# Reshaping an antibody Fv against a YueH-like protein

The starting design was an antibody Fv perched on a small helical patch of its target, a YueH-like protein from Bacillaceae. Nothing was measured in a lab: structures and outcomes alike were computed.

Target: MKIRKNFLEGLEQKVYIYENKKEEFFLIAVPAIEWSYSFLYQDEEIQSKLLHSLMERVPLETAETLSSRIVQWTTEM

Starting design: VH: EVQLVESGGGLVQPGGSLRLSCAASGFTSSKLNMHWVRQAPGKGLEWVASIFPSINRKSYADSVKGRFTISADTSKNTAYLQMNSLRAEDTAVYYCARVEFGDSENYDDDNSEIYWGQGTLVTVSS VL: DIQMTQSPSSLSASVGDRVTITCRASQSFVYNLAWYQQKPGKAPKLLIYSASNLQSGVPSRFSGSRSGTDFTLTISSLQPEDFATYYCQQDYSMKWTFGQGTKVEIK

A model of the two together, with the target as the first chain:
Amino acid sequence: MKIRKNFLEGLEQKVYIYENKKEEFFLIAVPAIEWSYSFLYQDEEIQSKLLHSLMERVPLETAETLSSRIVQWTTEM
Amino acid sequence: EVQLVESGGGLVQPGGSLRLSCAASGFTSSKLNMHWVRQAPGKGLEWVASIFPSINRKSYADSVKGRFTISADTSKNTAYLQMNSLRAEDTAVYYCARVEFGDSENYDDDNSEIYWGQGTLVTVSS
Amino acid sequence: DIQMTQSPSSLSASVGDRVTITCRASQSFVYNLAWYQQKPGKAPKLLIYSASNLQSGVPSRFSGSRSGTDFTLTISSLQPEDFATYYCQQDYSMKWTFGQGTKVEIK
Repeated sequence: MKIRKNFLEGLEQKVYIYENKKEEFFLIAVPAIEWSYSFLYQDEEIQSKLLHSLMERVPLETAETLSSRIVQWTTEM
Repeated sequence: EVQLVESGGGLVQPGGSLRLSCAASGFTSSKLNMHWVRQAPGKGLEWVASIFPSINRKSYADSVKGRFTISADTSKNTAYLQMNSLRAEDTAVYYCARVEFGDSENYDDDNSEIYWGQGTLVTVSS
Repeated sequence: DIQMTQSPSSLSASVGDRVTITCRASQSFVYNLAWYQQKPGKAPKLLIYSASNLQSGVPSRFSGSRSGTDFTLTISSLQPEDFATYYCQQDYSMKWTFGQGTKVEIK
């Protein structure tokens, strides 16, 4: 499991990334915004799905940034 | 010193095939996420393909789907672009590029580096 | 698919001029918009990432901004070394898209 940091208006948000390589999936948790999401390595349109889920918790620009960072972090784990 | 070096360009006839290589050296990470970008003479930049080996994902521009295949050999720190059924419009300088991020568990900024090779010329002509 | 419409396609300017280049995304969910500078025979050089963040080693006369789906690169006072072609680029759903480019020429 890896921990990443995201800053929203000067507030640190920890992003917890669990990877299961055998079952080929990720579980993402951001406790500060009470949000979690799981997806498979091969899930299509995952950045859009993350974006729309995050928009229920945070403003659009934050959701855009965080969904992009999650995709980037999970493709480089 | 971090370096990306493309090779394998040359002259090929329409309908032919060519394999490009992108050798990475000097990177602290063994991850081999790689991107191919081409530029036709006097034209703009065009993304071609990307590979993400850790999640076994590849993506392609519509203009090359079905004809080009991106691959990686992490033991050689090298990515490849296999180009089949080449057309005159595939004539371009082909660059490889790599985005690098820290791999610390406490990575806490979005600062990134992007590295480009020198380019390799592919000419598709009768 | 996301399209990036860059304008103008070319411009002529003098040293010291303020130069503005615009890139419009076809969809409202564009991220990781980057600005690149390219000189003839060279690989692209990253100037701006994430719409507004200045890359290390890039002079402060370069800046980027966003309003909705409109992204702007500004050079506050054009220098002789800034005559080049500029591209916007976005990364979304593991695909990259470049704008058509803007050639900045000496007047």

Numbering is sequential along each chain. Binder residues carry VH or VL, and unprefixed residues belong to the target.

The initial interface centred on T75: VH F52 and VH I55 rested against it, and VH N33 hydrogen-bonded to its backbone. Nearby, VH F101 lay against E76 and VL M94 against V71. Each variant was built on the best design so far, called the template.

## 1. VL S28D + VL F29K + VL Y92D

None of the original residues touched the target consistently. The variant was predicted to bind neither more strongly nor more weakly, so the starting design remained the template. The pose shifted, with hydrogen bonds from the VL K29 backbone to R69 and from VL Y31 to W73, but these brought no apparent advantage.

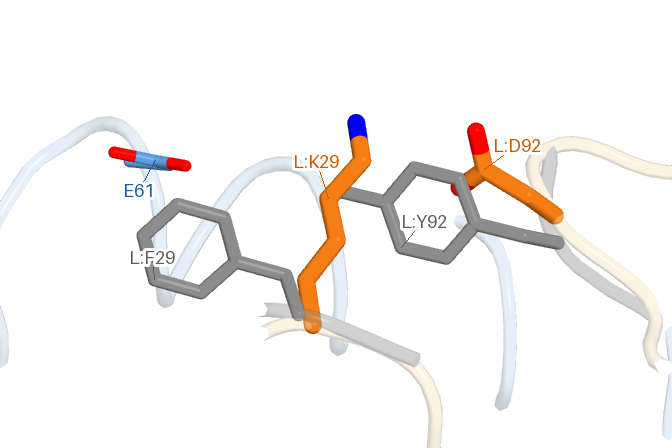
VL F29K and VL Y92D near E61, with the old binder laid onto the new pose, old side chains gray, new ones orange and target residues blue. These views use one predicted model apiece and draw its polar contacts as dashes; a bond that most other predictions lack is treated as absent in the text.

## 2. VH D103Y + VH E105Q + VH D108P

VH D103 grazed K2, VH D108 grazed K5, and VH E105 had no lasting partner. The predicted hold tightened, and this became the template.

In a shifted pose, VH Y103 lay against R4 and W73 and hydrogen-bonded to E76. VH P108 brushed R69, VH Q105 stayed free, and VL M94 left V71. The aromatic contact may have helped, as may shedding three negative charges against an acidic target.

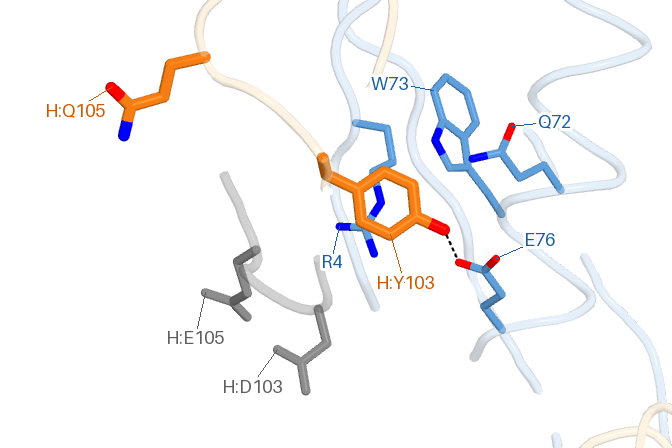
VH D103Y and VH E105Q with R4, Q72, W73 and E76, the old binder superposed on the new pose.

## 3. VH Y103I + VL F29Y + VL D91E

VH Y103 engaged R4, W73 and E76, VL F29 now nestled against L51, M55 and L60, and VL D91 skimmed Q47. Predicted recognition was poorer, and the template stood.

VH I103 and VL E91 found no stable partners, and VL Y29 kept only L51. VH N106 reached K5, but VL N32 lost its hydrogen bond to S68. Reduced aromatic packing was a plausible cause.

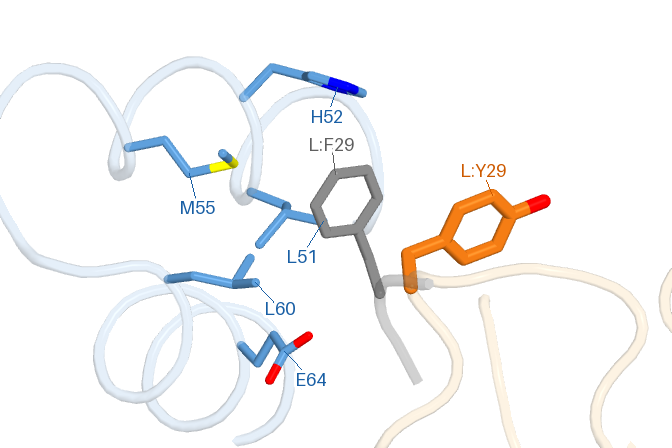
VL F29Y beside L51, M55 and L60.

## 4. VH N33F + VH Y107W

VH N33 bonded to the T75 backbone, while VH Y107 packed and hydrogen-bonded with N6, F7 and R69. Against the template, predicted binding was far worse, and the variant was dropped. No reliable pose emerged, so crowding by the larger rings was only a guess.

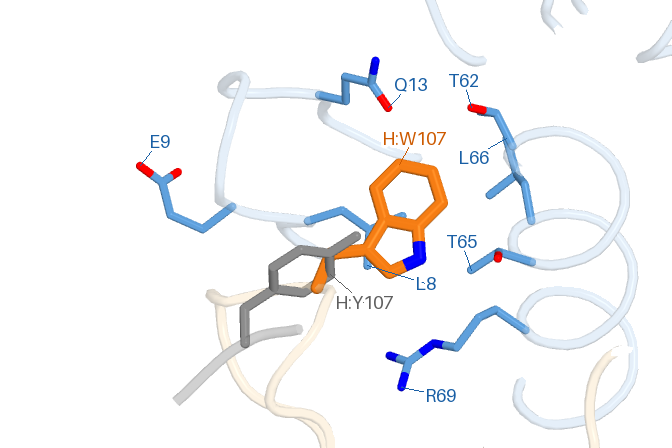
VH Y107W with L8, T65, L66 and R69.

## 5. VH N33R + VH P108I + VL Y31Q

VH N33 held the T75 backbone, VH P108 brushed R69, and VL Y31 covered E64 and T65. Binding was expected to decrease, so the template was kept.

VH R33 bonded to T75 without retaining the backbone link, VH I108 pressed against R69, and VL Q31 kept only E64. VH Y103 lost W73 and E76, and VH K31 also left E76, suggesting a disturbance beyond the substituted sites.

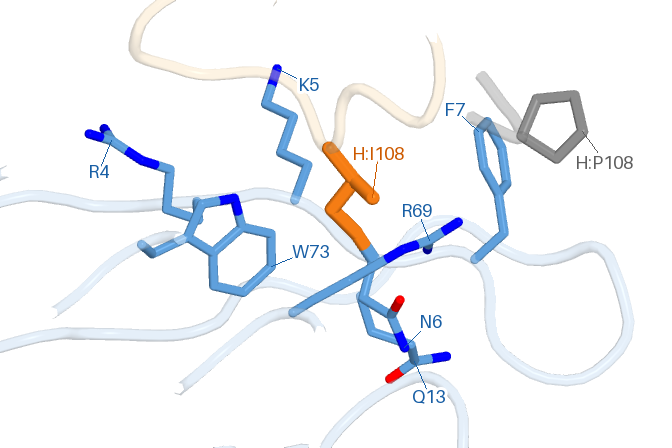
VH P108I with N6, F7, R69 and W73, the old binder superposed on the new pose.

## 6. VL V30Y

VL V30 made only glancing contact with E64. The variant was predicted to be a far weaker binder and was discarded. It could not be placed on the target with confidence. Perhaps tyrosine was too bulky for this loop position, but there were no trustworthy contacts to check.

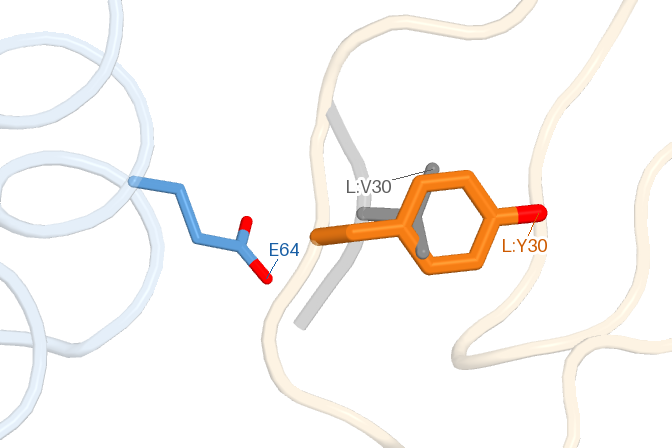
VL V30Y with E64.

## 7. VH I55L + VH Y107I

VH I55 sat against F26, Y41 and T75, its backbone bonded to Q42, while VH Y107 engaged N6, F7 and R69. The modelled hold loosened, and neither substitution was kept.

VH L55 preserved its contacts, whereas VH I107 moved to R4 and K5 without hydrogen bonds. VL Y31 gained Q47 and VL M94 traded T75 for V71, but VH Y103 lost W73 and VL N32 lost S68. This wider rearrangement may have been the cost.

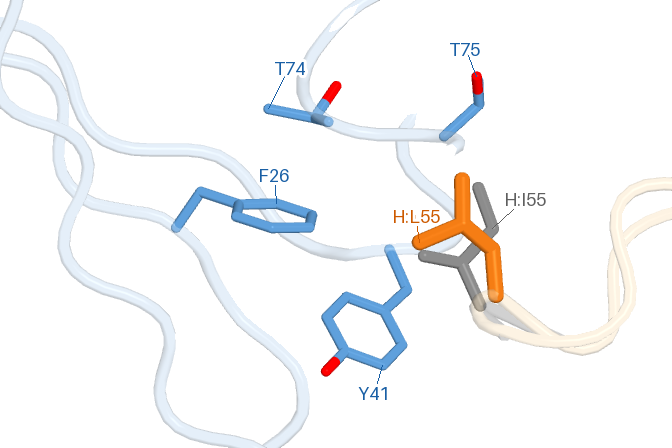
VH I55L with F26, Y41, T74 and T75.

## 8. VH F101Y + VH Y107M + VH D110S

VH F101 lay on Q72 and E76, VH Y107 held N6, F7 and R69, and VH D110 skimmed R69, Q72 and W73. Predicted recognition was intact but no better, leaving the template unchanged.

VH Y101 packed as before, while VH M107 merely grazed F7 and VH S110 grazed R69. The VH Y107 network therefore seemed dispensable, unless the other substitutions compensated.

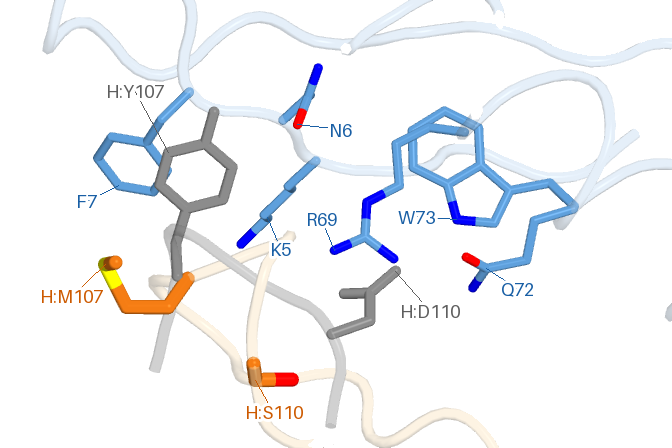
VH Y107M and VH D110S with N6, F7, R69, Q72 and W73.

## 9. VL Y31Q + VL S93F

VL Y31 covered E64 and T65, and VL S93 hydrogen-bonded with Q47 through both backbone and side chain. Computed binding was worse than the template's, and the pair was set aside.

VL F93 spread across E44 to Q47, and VH R57 gained a bond to the Q42 backbone. These gains possibly failed to repay losing the serine's side-chain bond and, with VL Q31, the T65 contact.

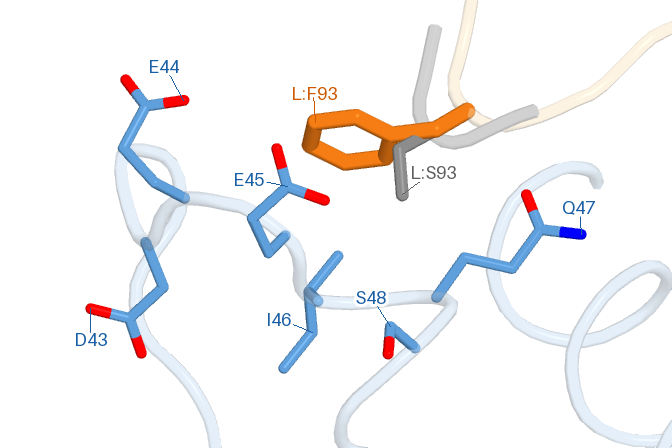
VL S93F along target residues D43 to S48.

## 10. VH Q105P + VL Y92F

VH Q105 had no lasting contact, and VL Y92 leaned on Q47 and S48. Binding was expected to increase, making this the template.

VH P105 remained free, VL F92 kept the same partners, and VL M94 regained V71. The contacts explained little. Proline may have stiffened CDR-H3, or removing the hydroxyl may have eased burial of the ring.

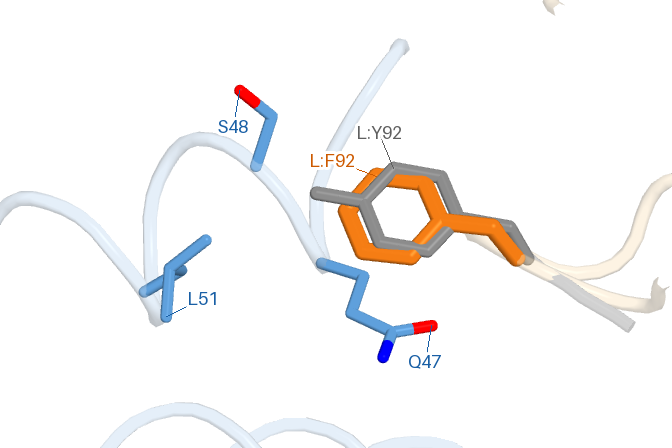
VL Y92F with Q47, S48 and L51.

## 11. VH S54Y + VH S104H + VL Y31N

VH S54 bonded to the T75 backbone, VH S104 brushed Q72, and VL Y31 covered E64 and T65. The variant was the weaker predicted binder and went no further.

VH Y54 exchanged T75 for packing and hydrogen bonds with E19 and M77, and VH R57 reached Q42. VH H104 found no partner, while VL N31 bonded to the E64 backbone but lost T65. The new contacts apparently did not make up for the old.

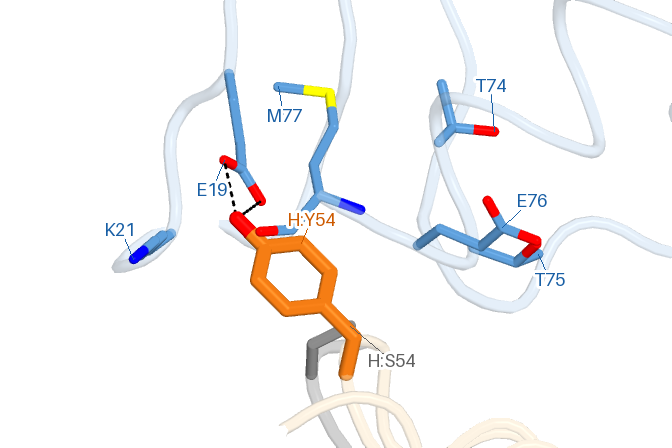
VH S54Y with E19, T75 and M77.

## 12. VH F101Y

In this template, VH F101 only skimmed Q72 and E76. The predicted hold was neither tighter nor looser, so phenylalanine stayed. VH Y101 settled more closely against both residues, suggesting that this polar surface accepted a hydroxyl without rewarding it.

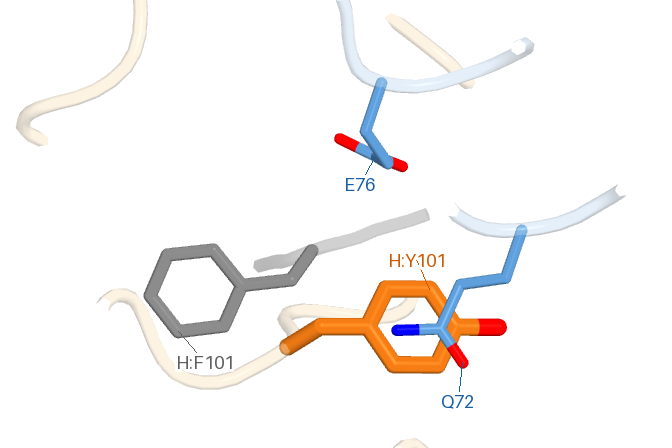
VH F101Y beside Q72 and E76.

## 13. VL S93N

VL S93 hydrogen-bonded only with Q47. Predicted recognition was better, and the variant became the template.

VL N93 kept those bonds, packed against E45 and Q47, and added bonds to the backbone and side chain of S48. The longer amide, able to donate and accept hydrogen bonds, probably reached groups at the start of this helix that serine could not.

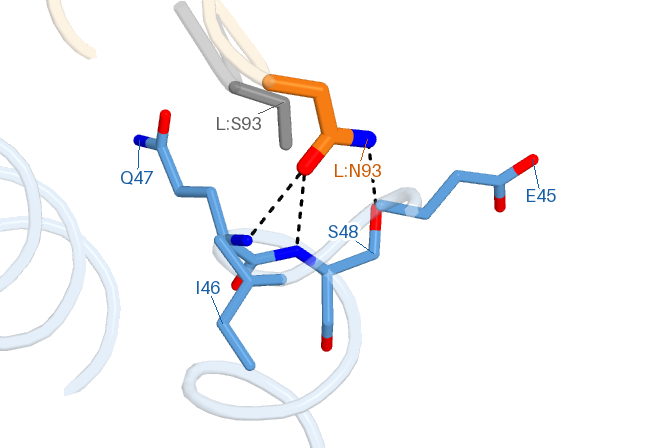
VL S93N with E45, I46, Q47 and S48.

## 14. VH I55V + VL N32R + VL N93G

VH I55 touched F26 and Y41 and bonded to Q42, VL N32 grazed S68, and VL N93 engaged E45, Q47 and S48. Compared with the template, predicted binding was far worse, and the variant was dropped.

VH V55 gained T75 but lost Q42, VL G93 kept only its backbone bond to Q47, and VL F92 left L51. VL R32 bonded to S68 and Q72, while VH K31 reached M77 and VL V30 bonded to E64. Losing the asparagine network likely contributed, though its share could not be separated.

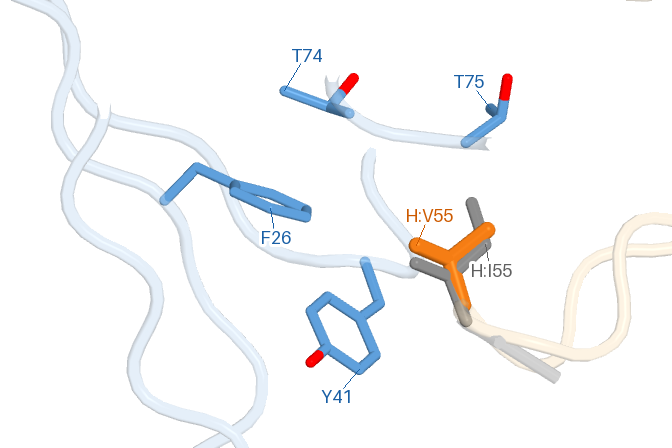
VH I55V with F26, Y41, T74 and T75.

## 15. VH N33G

VH N33 still bonded to the T75 backbone. Binding was expected to decrease, and the template was retained. VH G33 made no stable contact and VL F92 lost L51, although VH Y107 gained Q72 and W73. This lone substitution suggested that the T75 bond helped anchor the Fv.

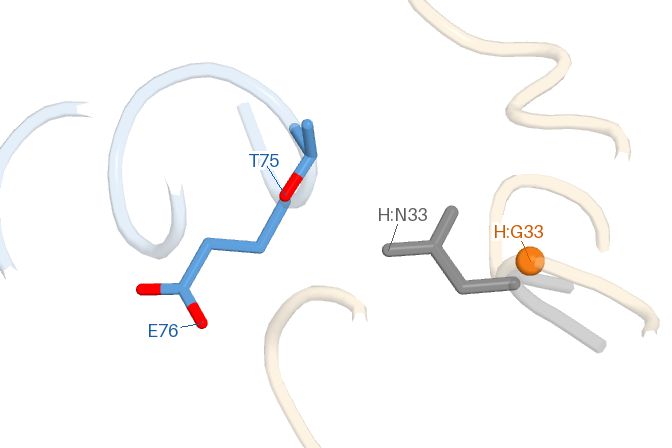
VH N33G near T75 and E76.

## The final design and what the target wants

Variant 13 was the best overall, with predicted binding far better than at the start. It carried VH D103Y + VH E105P + VH D108P + VL Y92F + VL S93N.

Final design: VH: EVQLVESGGGLVQPGGSLRLSCAASGFTSSKLNMHWVRQAPGKGLEWVASIFPSINRKSYADSVKGRFTISADTSKNTAYLQMNSLRAEDTAVYYCARVEFGYSPNYPDDNSEIYWGQGTLVTVSS VL: DIQMTQSPSSLSASVGDRVTITCRASQSFVYNLAWYQQKPGKAPKLLIYSASNLQSGVPSRFSGSRSGTDFTLTISSLQPEDFATYYCQQDFNMKWTFGQGTKVEIK

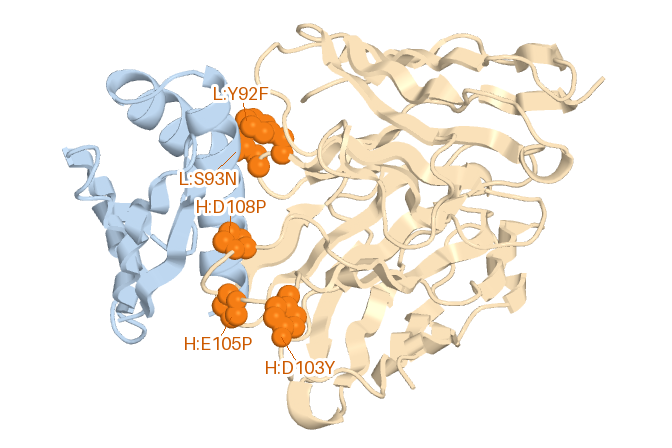
The final complex, with the target pale blue, the binder pale orange and side chains differing from the start as orange spheres.

The predictions favored small polar side chains at VH N33 and VH S54 to bond the T75 backbone, with hydrophobic support from VH F52 on T75 and VH I55 on F26 and Y41. Around Q47 and S48, they favored the amide of VL N93 beside the ring of VL F92. Further rings lay on the target's helices: VL F29 on L51, VL Y31 on E64 and T65, and phenylalanine or tyrosine at VH 101 on Q72 and E76. VH R57 and VL R66, never varied, formed salt bridges with E44 and E64, respectively.

A less acidic CDR-H3 containing prolines was also favored, although those substitutions were never isolated and VH Y103 was not among the final contacts. The predictions argued against replacing VH N33 or putting a bulky ring at VL V30 and, less certainly, against trading VL Y31 for an amide or stripping the hydrogen-bonding side chain from VL 93.